# Editing an antibody against a charged surface of ThiS

Charged side chains are costly to bury, because a binder must replace the water it strips from them with suitable polar partners. The bacterial sulfur carrier protein ThiS posed this problem at a site made largely of loops, where arginines and a histidine lay among acidic residues.

Target sequence: MNIVVNGCERDVPEDVTVADLIKLVGHAPDGRGIAAARNGEVVNRHRWGATAVEEGDRVEILGAVQGG

Starting antibody Fv: VH: EVQLVESGGGLVQPGGSLKLSCAASGFTLGNYWIHWVRQASGKGLEWVGRIERKSNSGATAYAASMRGRLTISRDDSKNTAFLQMNSLKSDDTAMYYCVIEKDIVFAQWGQGTLVTVSS VL: DIVMTQSPLSLSVTPGEPASISCRSSQSLLDDYDGNSLEWYLQKPGQSPQPLIYLISNRVSGVPDRFSGSGSGTDFTLKIIRVEAEDAGTYYCMQLGPKSETFGQGTRLEIK

Predicted starting complex, target first:
């Protein structure tokens, strides 16, 4: 499926979660200093793994990209 | 049609064990976190526990009052989740619901299966 | 576990009048990043519960705009600006957090 991550189009598997996208982009294994929003709504850190993305979703992942 | 159907409820003696099942049809259960919620007759809702999707960790969490007596598991190949209950007490008598979390909301509920713990 | 306390536990409202239900948490619910979600559910007689509000104030798709949620810290409110007959049932607040989820004890809304 096609989604937008931080303003860039990406083709990702159908069952991808926000947690998976953070691993792809953020490089912070414990999620510290990372914030995520899906279609303008904040996704709480403890629910990243429960939040599936859908075709055409816009996901914003913000924060420091530092080793863990 | 999207459905969640609980089964395995019934009458059990105090100290006994029971395994509840939650079967999904019309969608892939493996994509979701699964919760169990119970409701005693004439009482409010009580969260029992959850299991995460296996692709994230399959981790479980339980209400403090339930820890040590319950095990939540899933078999995604059979599109089914389970609640194993041990050391049952009379105050465990309730309707038990299987629930799907979608977008941080308890979006899809089953019809429930009744557990009665009585001597 | 976080205890959620609702008040009142029961109310009876004339159609067209407002209703307000309070929910208080035993500890502060954090903001959206590391915090707990505060949600509202309606269980109509003979039915499974249905979601109304998530993240304090966001209406679930299909929920009428006469329902609104507000609050912060430990104090949260669900308001219905003009109650209708179909709104009868038991309302629950719930916190959804990293360690556990917890419901309030429920508020029964009856229509006069």
């Amino acid at each position: 499926m096609n989604i937008v991550v931080n303003g860039c189009e990406r083709d990702v598997p159908e069952d991808v979660t926000v947690a998976d996208l953070i691993k792809l982009v953020g490089h912070a294994p414990d999620g510290r200093g990372i914030a995520a929003a899906r279609n303008g709504e904040v996704v709480n850190r403890h629910r990243w793994g429960a939040t599936a993305v859908e075709e055409g979703d816009r996901v914003e992942i913000l924060g420091a990209v530092q080793g863990g | 049609e999207v459905q969640l159907v609980e089964s395995g409820g019934g009458l059990v003696q105090p100290g006994g064990s029971l395994k509840l099942s939650c079967a999904a049809s019309g969608f892939t259960l493996g994509n979701y976190w699964i919760h169990w919620v119970r409701q005693a007759s004439g009482k409010g809702l009580e969260w029992v526990g959850r299991i995460e999707r296996k692709s994230n960790s399959g981790a479980t969490a339980y209400a403090a009052s339930m820890r040590g007596r319950l095990t939540i598991s899933r078999d995604d190949s059979k599109n089914t989740a389970f609640l194993q209950m041990n050391s049952l007490k009379s105050d465990d008598t309730a309707m038990y619901y299987c629930v799907i979390e979608k977008d941080i909301v308890f979006a899809q509920w089953g019809q429930g299966t009744l557990v009665t713990v009585s001597s | 576990d976080i205890v959620m306390t609702q008040s009142p536990l029961s109310l009876s409202v004339t159609p067209g009048e407002p209703a307000s239900i309070s929910c208080r948490s035993s500890q502060s619910l954090l903001d959206d990043y590391d915090g707990n979600s505060l949600e509202w559910y309606l269980q109509k007689p003979g039915q499974s519960p249905q979601p109304l509000i998530y993240l304090i104030s966001n209406r679930v798709s299909g929920v009428p705009d006469r329902f609104s949620g507000s609050g912060s810290g430990t104090d949260f409110t669900l308001k219905i600006i003009r109650v209708e007959a179909e709104d009868a049932g038991t309302y629950y607040c719930m916190q959804l957090g990293p360690k556990s989820e917890t419901f309030g004890q429920g508020t029964r809304l009856e229509i006069k």

Every structure and binding outcome here came from computation, not measurement. Residues are numbered sequentially along each chain, not by an antibody convention.

In the starting model, target Arg47 lay against heavy-chain Trp33 and Ile104 and light-chain Leu96, and formed salt bridges with Glu101 of each antibody chain. CDR-L1 ran along target Asn44, Arg45 and His46. Each mutant was compared with the best design so far, called the parent sequence.

## Heavy-chain R53L and light-chain G35S + L96W

On this prediction, heavy-chain R53L with light-chain G35S + L96W made binding far weaker. Heavy-chain Arg53 in CDR-H2 had formed a salt bridge with target Asp15, which leucine cannot do. Light-chain Gly35 had hydrogen-bonded through its backbone to target Asn44 and His46, and Leu96 had packed against target Arg47. The mutant could not be placed reliably, no single swap could be blamed, and all were dropped.

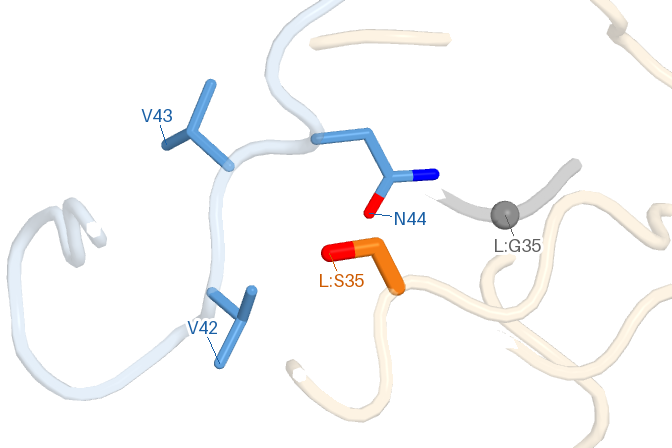
Light-chain G35S near target Val42, Val43 and Asn44, with the old side chain gray, the new one orange and target residues blue. Dashes in these pictures mark polar contacts in a single prediction; the text counts only contacts that most of the models share.

## Light-chain G97S + P98I

Predicted target engagement fell sharply with light-chain G97S + P98I, so the parent sequence stayed. In CDR-L3, the Gly97 backbone had hydrogen-bonded to target Arg47 while Pro98 rested against target His46. No dependable complex emerged. Glycine and proline have unusual backbone preferences, so replacing both may have reshaped the loop.

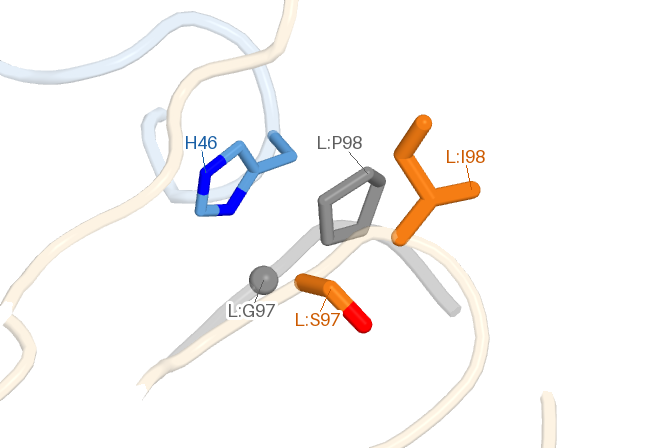
Light-chain G97S + P98I beside target His46.

## Light-chain L96I + P98I

Following light-chain L96I + P98I, computed binding was impaired, and the mutant was discarded. Leu96 and Pro98 had contacted target Arg47 and His46, respectively, but the new arrangement was uncertain. Isoleucine branches close to the backbone and may have fitted CDR-L3 poorly despite being similarly nonpolar.

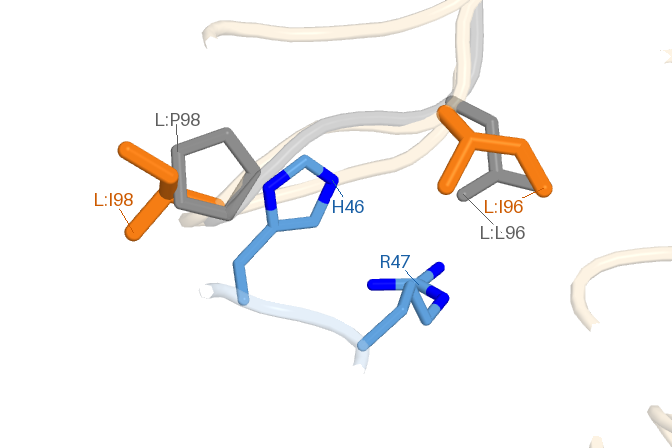
Light-chain L96I + P98I with target His46 and Arg47.

## Light-chain Y33D + G35R + N58K

Light-chain Y33D + G35R + N58K yielded a mutant predicted to grip the target more firmly, and it became the parent sequence. In CDR-L1, Tyr33 had touched target Ala35 and shared a backbone hydrogen bond with target Arg45, whereas Asp33 formed salt bridges with target Arg32 and Arg45. Light-chain Arg35 kept the glycine's backbone bonds, and neighboring Asp34 gained hydrogen bonds to the target backbone at Arg45 and His46.

In CDR-L2, Asn58 had scarcely reached target Glu41, but the longer Lys58 lay against it and formed a salt bridge. Better charge matching plausibly helped, although the swaps could not be credited separately.

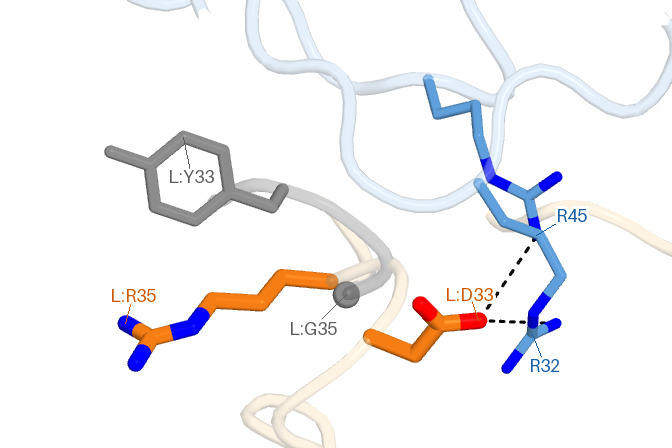
Light-chain Y33D + G35R with target Arg32 and Arg45.

## Light-chain D33W + Y54N + L96W

The light-chain D33W + Y54N + L96W mutant was modelled as a far looser binder and was dropped. It removed the Asp33 charge that had paired with target Arg32 and Arg45, replaced the framework tyrosine that had hydrogen-bonded to target Glu41, and enlarged a neighbor of target Arg47. Lost polar contacts or crowding could have been responsible, but there was no trustworthy structure to check.

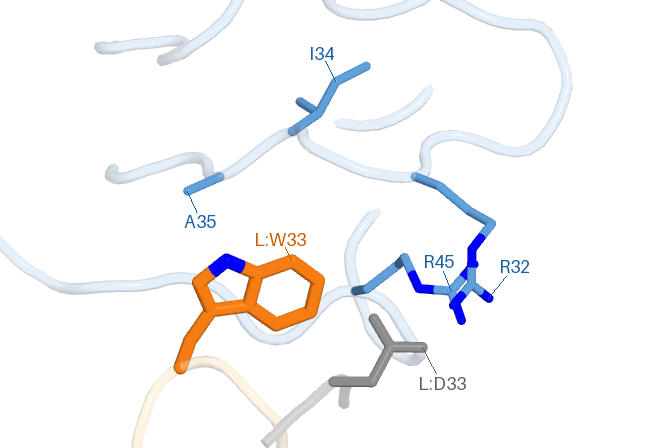
Light-chain D33W near target Arg32, Ile34, Ala35 and Arg45.

## Heavy-chain I104L + light-chain D34H

The prediction flagged a possible affinity loss for heavy-chain I104L + light-chain D34H, and neither was kept. In CDR-H3, Leu104 still packed against target Arg47. Light-chain His34 touched target Arg45 but lacked the aspartate's hydrogen bonds to the target backbone, and light-chain Asp33 lost its bridge to Arg45. These changes suggested CDR-L1 as the likelier source of the loss.

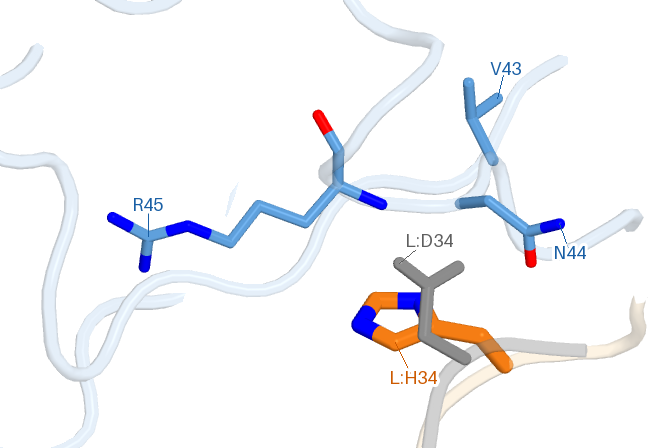
Light-chain D34H beside target Val43, Asn44 and Arg45.

## Light-chain S37T + P98R

Light-chain S37T + P98R was predicted to weaken binding and was set aside. Thr37, like serine, only grazed target Asn44 and His46. Arg98 kept contact with His46 but brought positive charge near target Arg45, while light-chain Asp34 lost its bonds to the target backbone. Repulsion may have disturbed that network.

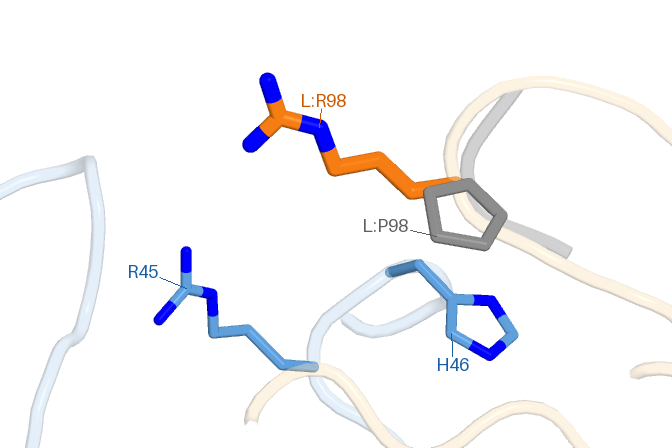
Light-chain P98R with target Arg45 and His46.

## Heavy-chain E101Q + I104T

The computed effect of heavy-chain E101Q + I104T was greatly reduced engagement, leaving the parent sequence in place. Both CDR-H3 residues had lain against target Arg47, with Glu101 also supplying a salt bridge. The mutant had no credible placement. Removing a countercharge from an enclosed arginine was a plausible cause, though this pair could not isolate it.

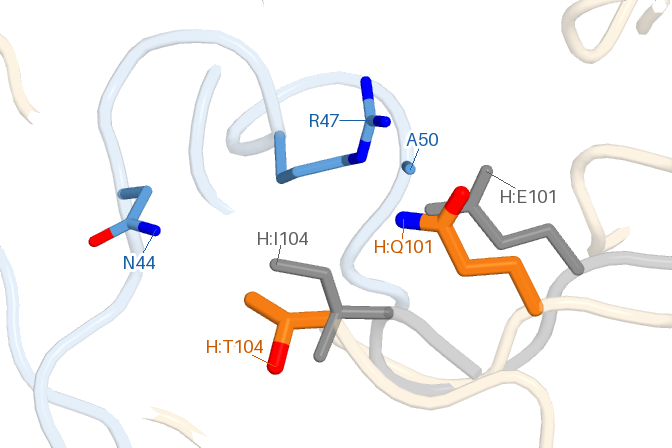
Heavy-chain E101Q + I104T near target Asn44, Arg47 and Ala50.

## Light-chain N36D + G97W

After light-chain N36D + G97W, modelled binding was severely impaired, and both swaps were abandoned. Asn36 had only brushed target Asn44 and His46, whereas the Gly97 backbone had bonded to target Arg47. The new contacts were unresolved, but the glycine position may have had little room for a side chain.

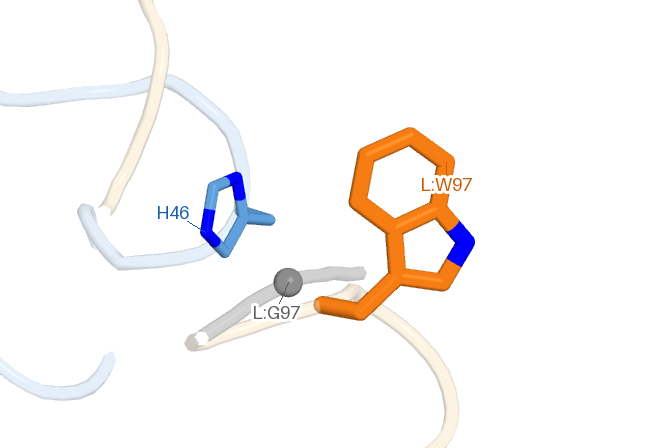
Light-chain G97W beside target His46.

## Light-chain D34P + Y54S

Light-chain D34P + Y54S gave a mutant expected to hold the target less firmly, and it was not retained. Pro34 touched target Val42 in place of the aspartate's contacts with target Arg45 and His46, and the short Ser54 lost the hydrogen bond to target Glu41. Light-chain Asp33 traded its salt bridge with target Arg45 for packing and a backbone bond, while light-chain Arg35 lost its bond to target His46. The new contacts apparently did not repay those lost.

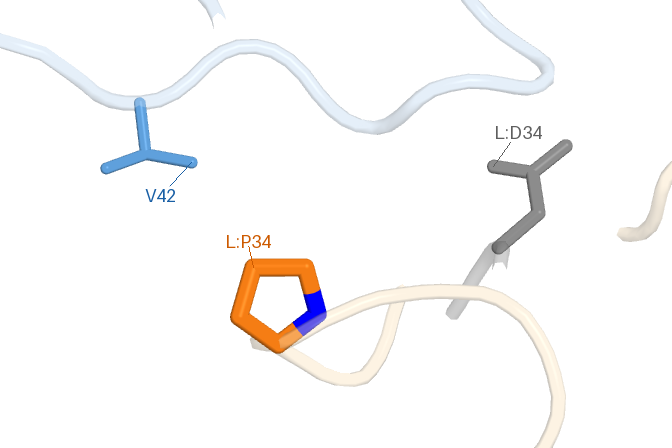
Light-chain D34P beside target Val42.

## Heavy-chain E101D + light-chain K58E

Heavy-chain E101D + light-chain K58E produced a far looser predicted binder, which was discarded. Both original residues had formed salt bridges, Glu101 with target Arg47 and Lys58 with target Glu41. Without a reliable complex, the cause remained a conjecture: aspartate might have fallen short of Arg47, and the new glutamate might have repelled Glu41.

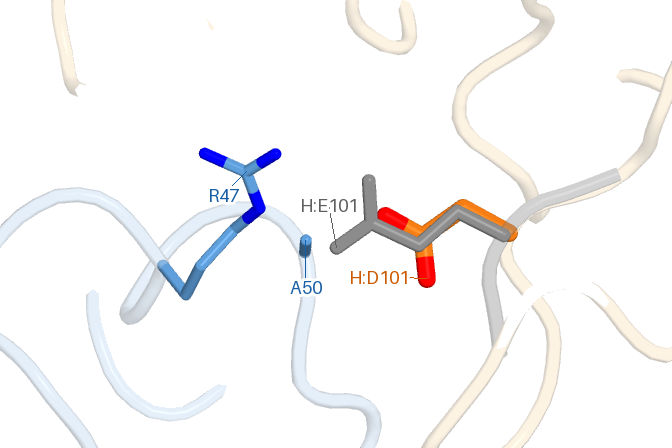
Heavy-chain E101D with target Arg47 and Ala50.

## Heavy-chain E101Q + light-chain E101D

The calculation pointed to a large affinity loss for heavy-chain E101Q + light-chain E101D, so the parent sequence stood. Of the two glutamates paired with target Arg47, one was neutralized and the other shortened. No convincing bound arrangement was found, consistent with that arginine needing well-positioned negative charge.

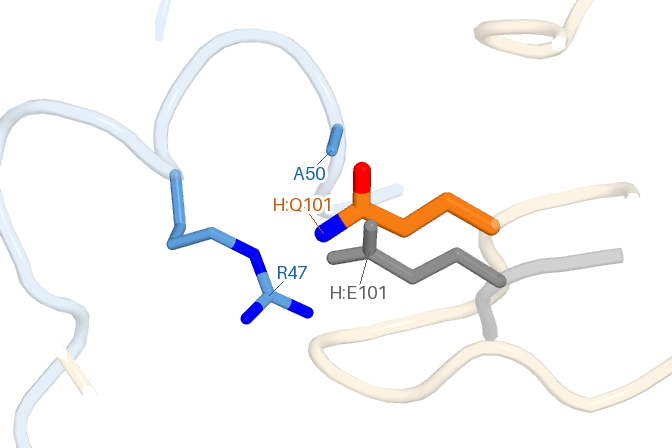
Heavy-chain E101Q with target Arg47 and Ala50.

## Heavy-chain N31S + light-chain S37I

On this prediction, heavy-chain N31S + light-chain S37I strengthened binding, and both swaps entered the parent sequence. In CDR-H1, Ser31 hydrogen-bonded to target Asp15, which asparagine had hardly reached, and heavy-chain Arg53 regained its salt bridge there. In CDR-L1, Ile37 turned a glancing contact with target Asn44 and His46 into packing, perhaps filling space that serine and threonine could not.

Together these gains seemed to outweigh two costs: light-chain Asp33 lost its bridge to target Arg45, and heavy-chain Asp103 came near the like-charged target Glu54.

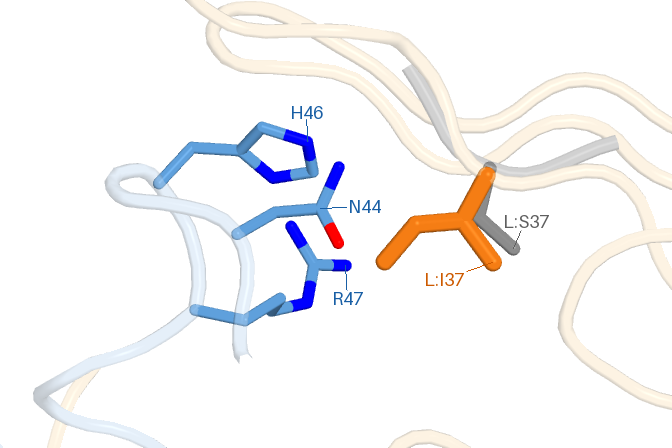
Light-chain S37I near target Asn44, His46 and Arg47.

## Light-chain Y54R + L55M

Predicted engagement improved with light-chain Y54R + L55M, and the pair was carried forward. Framework Tyr54 had by now only marginal contact with target Glu41, whereas Arg54 formed a salt bridge with it. In CDR-L2, Leu55 had skimmed target Asn44, while Met55 settled against Glu41. With light-chain Lys58 already there, the added charge and packing probably suited this acidic residue.

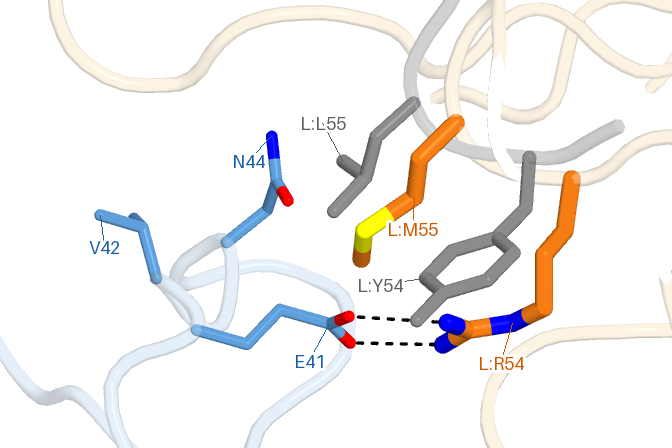
Light-chain Y54R + L55M near target Glu41, Val42 and Asn44.

## Heavy-chain I104T + A107D

Following heavy-chain I104T + A107D, computed binding was essentially unchanged, and the parent sequence was kept. Thr104 lay against target Arg47 as isoleucine had, and CDR-H3 position 107 made no lasting target contact in either form. This suggested that E101Q had driven the earlier loss with heavy-chain E101Q + I104T, although the background differed.

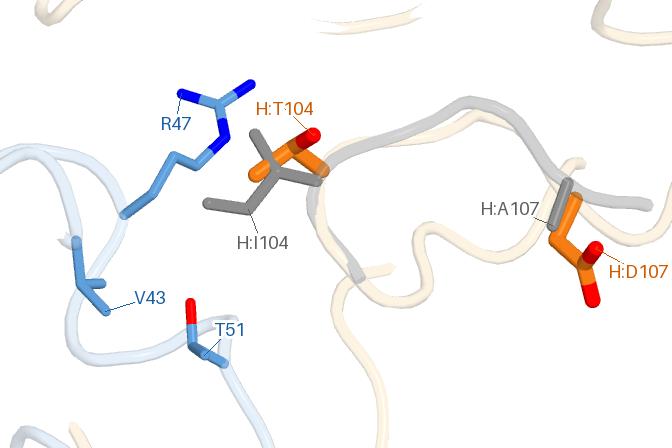
Heavy-chain I104T + A107D with target Val43, Arg47 and Thr51.

## Heavy-chain A107D + light-chain I56V

Heavy-chain A107D + light-chain I56V yielded a mutant predicted to grip about as firmly as the parent sequence, and it was not adopted. Neither the CDR-H3 position nor the CDR-L2 position engaged the target consistently before or after, which probably explained the indifference.

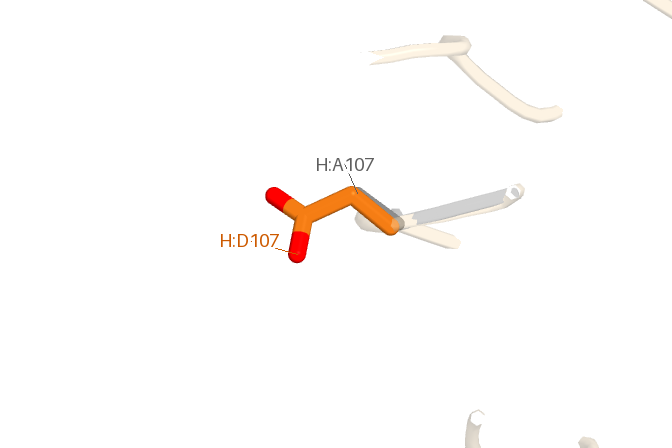
Heavy-chain A107D, with no target residue close enough to be drawn.

## Light-chain R35G + M55L

The light-chain R35G + M55L mutant was modelled as about as tight a binder as the parent sequence, which remained in place. Both swaps restored starting residues. Gly35 kept the backbone bonds to target Asn44 and His46, and Leu55 packed against target Glu41 as methionine had, though light-chain Asp34 lost contact with target His46. By inference, Arg35 and Met55 had mattered less than the swaps that accompanied them.

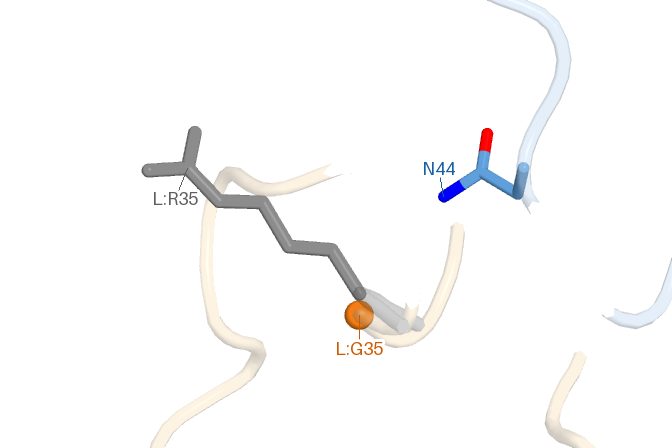
Light-chain R35G beside target Asn44.

## The resulting design

The best design carried heavy-chain N31S and light-chain Y33D + G35R + S37I + Y54R + L55M + N58K. Its predicted binding was far better than that of the starting antibody, and its interface was modelled with moderate confidence.

Final sequence: VH: EVQLVESGGGLVQPGGSLKLSCAASGFTLGSYWIHWVRQASGKGLEWVGRIERKSNSGATAYAASMRGRLTISRDDSKNTAFLQMNSLKSDDTAMYYCVIEKDIVFAQWGQGTLVTVSS VL: DIVMTQSPLSLSVTPGEPASISCRSSQSLLDDDDRNILEWYLQKPGQSPQPLIRMISKRVSGVPDRFSGSGSGTDFTLKIIRVEAEDAGTYYCMQLGPKSETFGQGTRLEIK

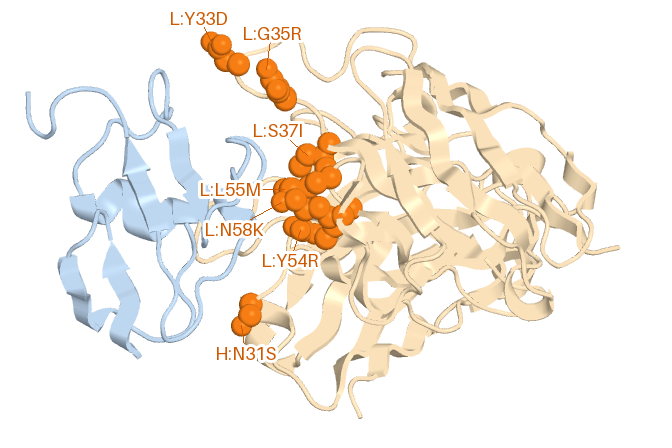
The whole final complex, with the target pale blue, the binder pale orange and side chains that differ from the start as orange spheres.

## What ThiS asked of a binder

The predictions favored enclosing target Arg47 with glutamate at position 101 of both chains, packing from heavy-chain Trp33 and light-chain Leu96, and the backbone of light-chain Gly97. Heavy-chain position 104 accepted isoleucine or threonine.

Along target Asn44 to His46, they favored light-chain Asp34 for hydrogen bonding and nonpolar Ile37 and Pro98 for packing, while light-chain position 35 worked through its backbone as glycine or arginine. Light-chain Asp33 arrived with a gain but was not among the final contacts. Target Glu41 was best matched by long, positive side chains at light-chain positions 54 and 58, and target Asp15 by heavy-chain Ser31 and Arg53. Heavy-chain Asp103, never varied, paired with target Arg38.

Because the swaps came in groups, the cautions were inferences too. The predictions favored avoiding neutral or shorter replacements for the glutamates around target Arg47, added bulk or altered branching at light-chain positions 96 to 98, loss of light-chain Asp34, and positive charge pointed toward target Arg45.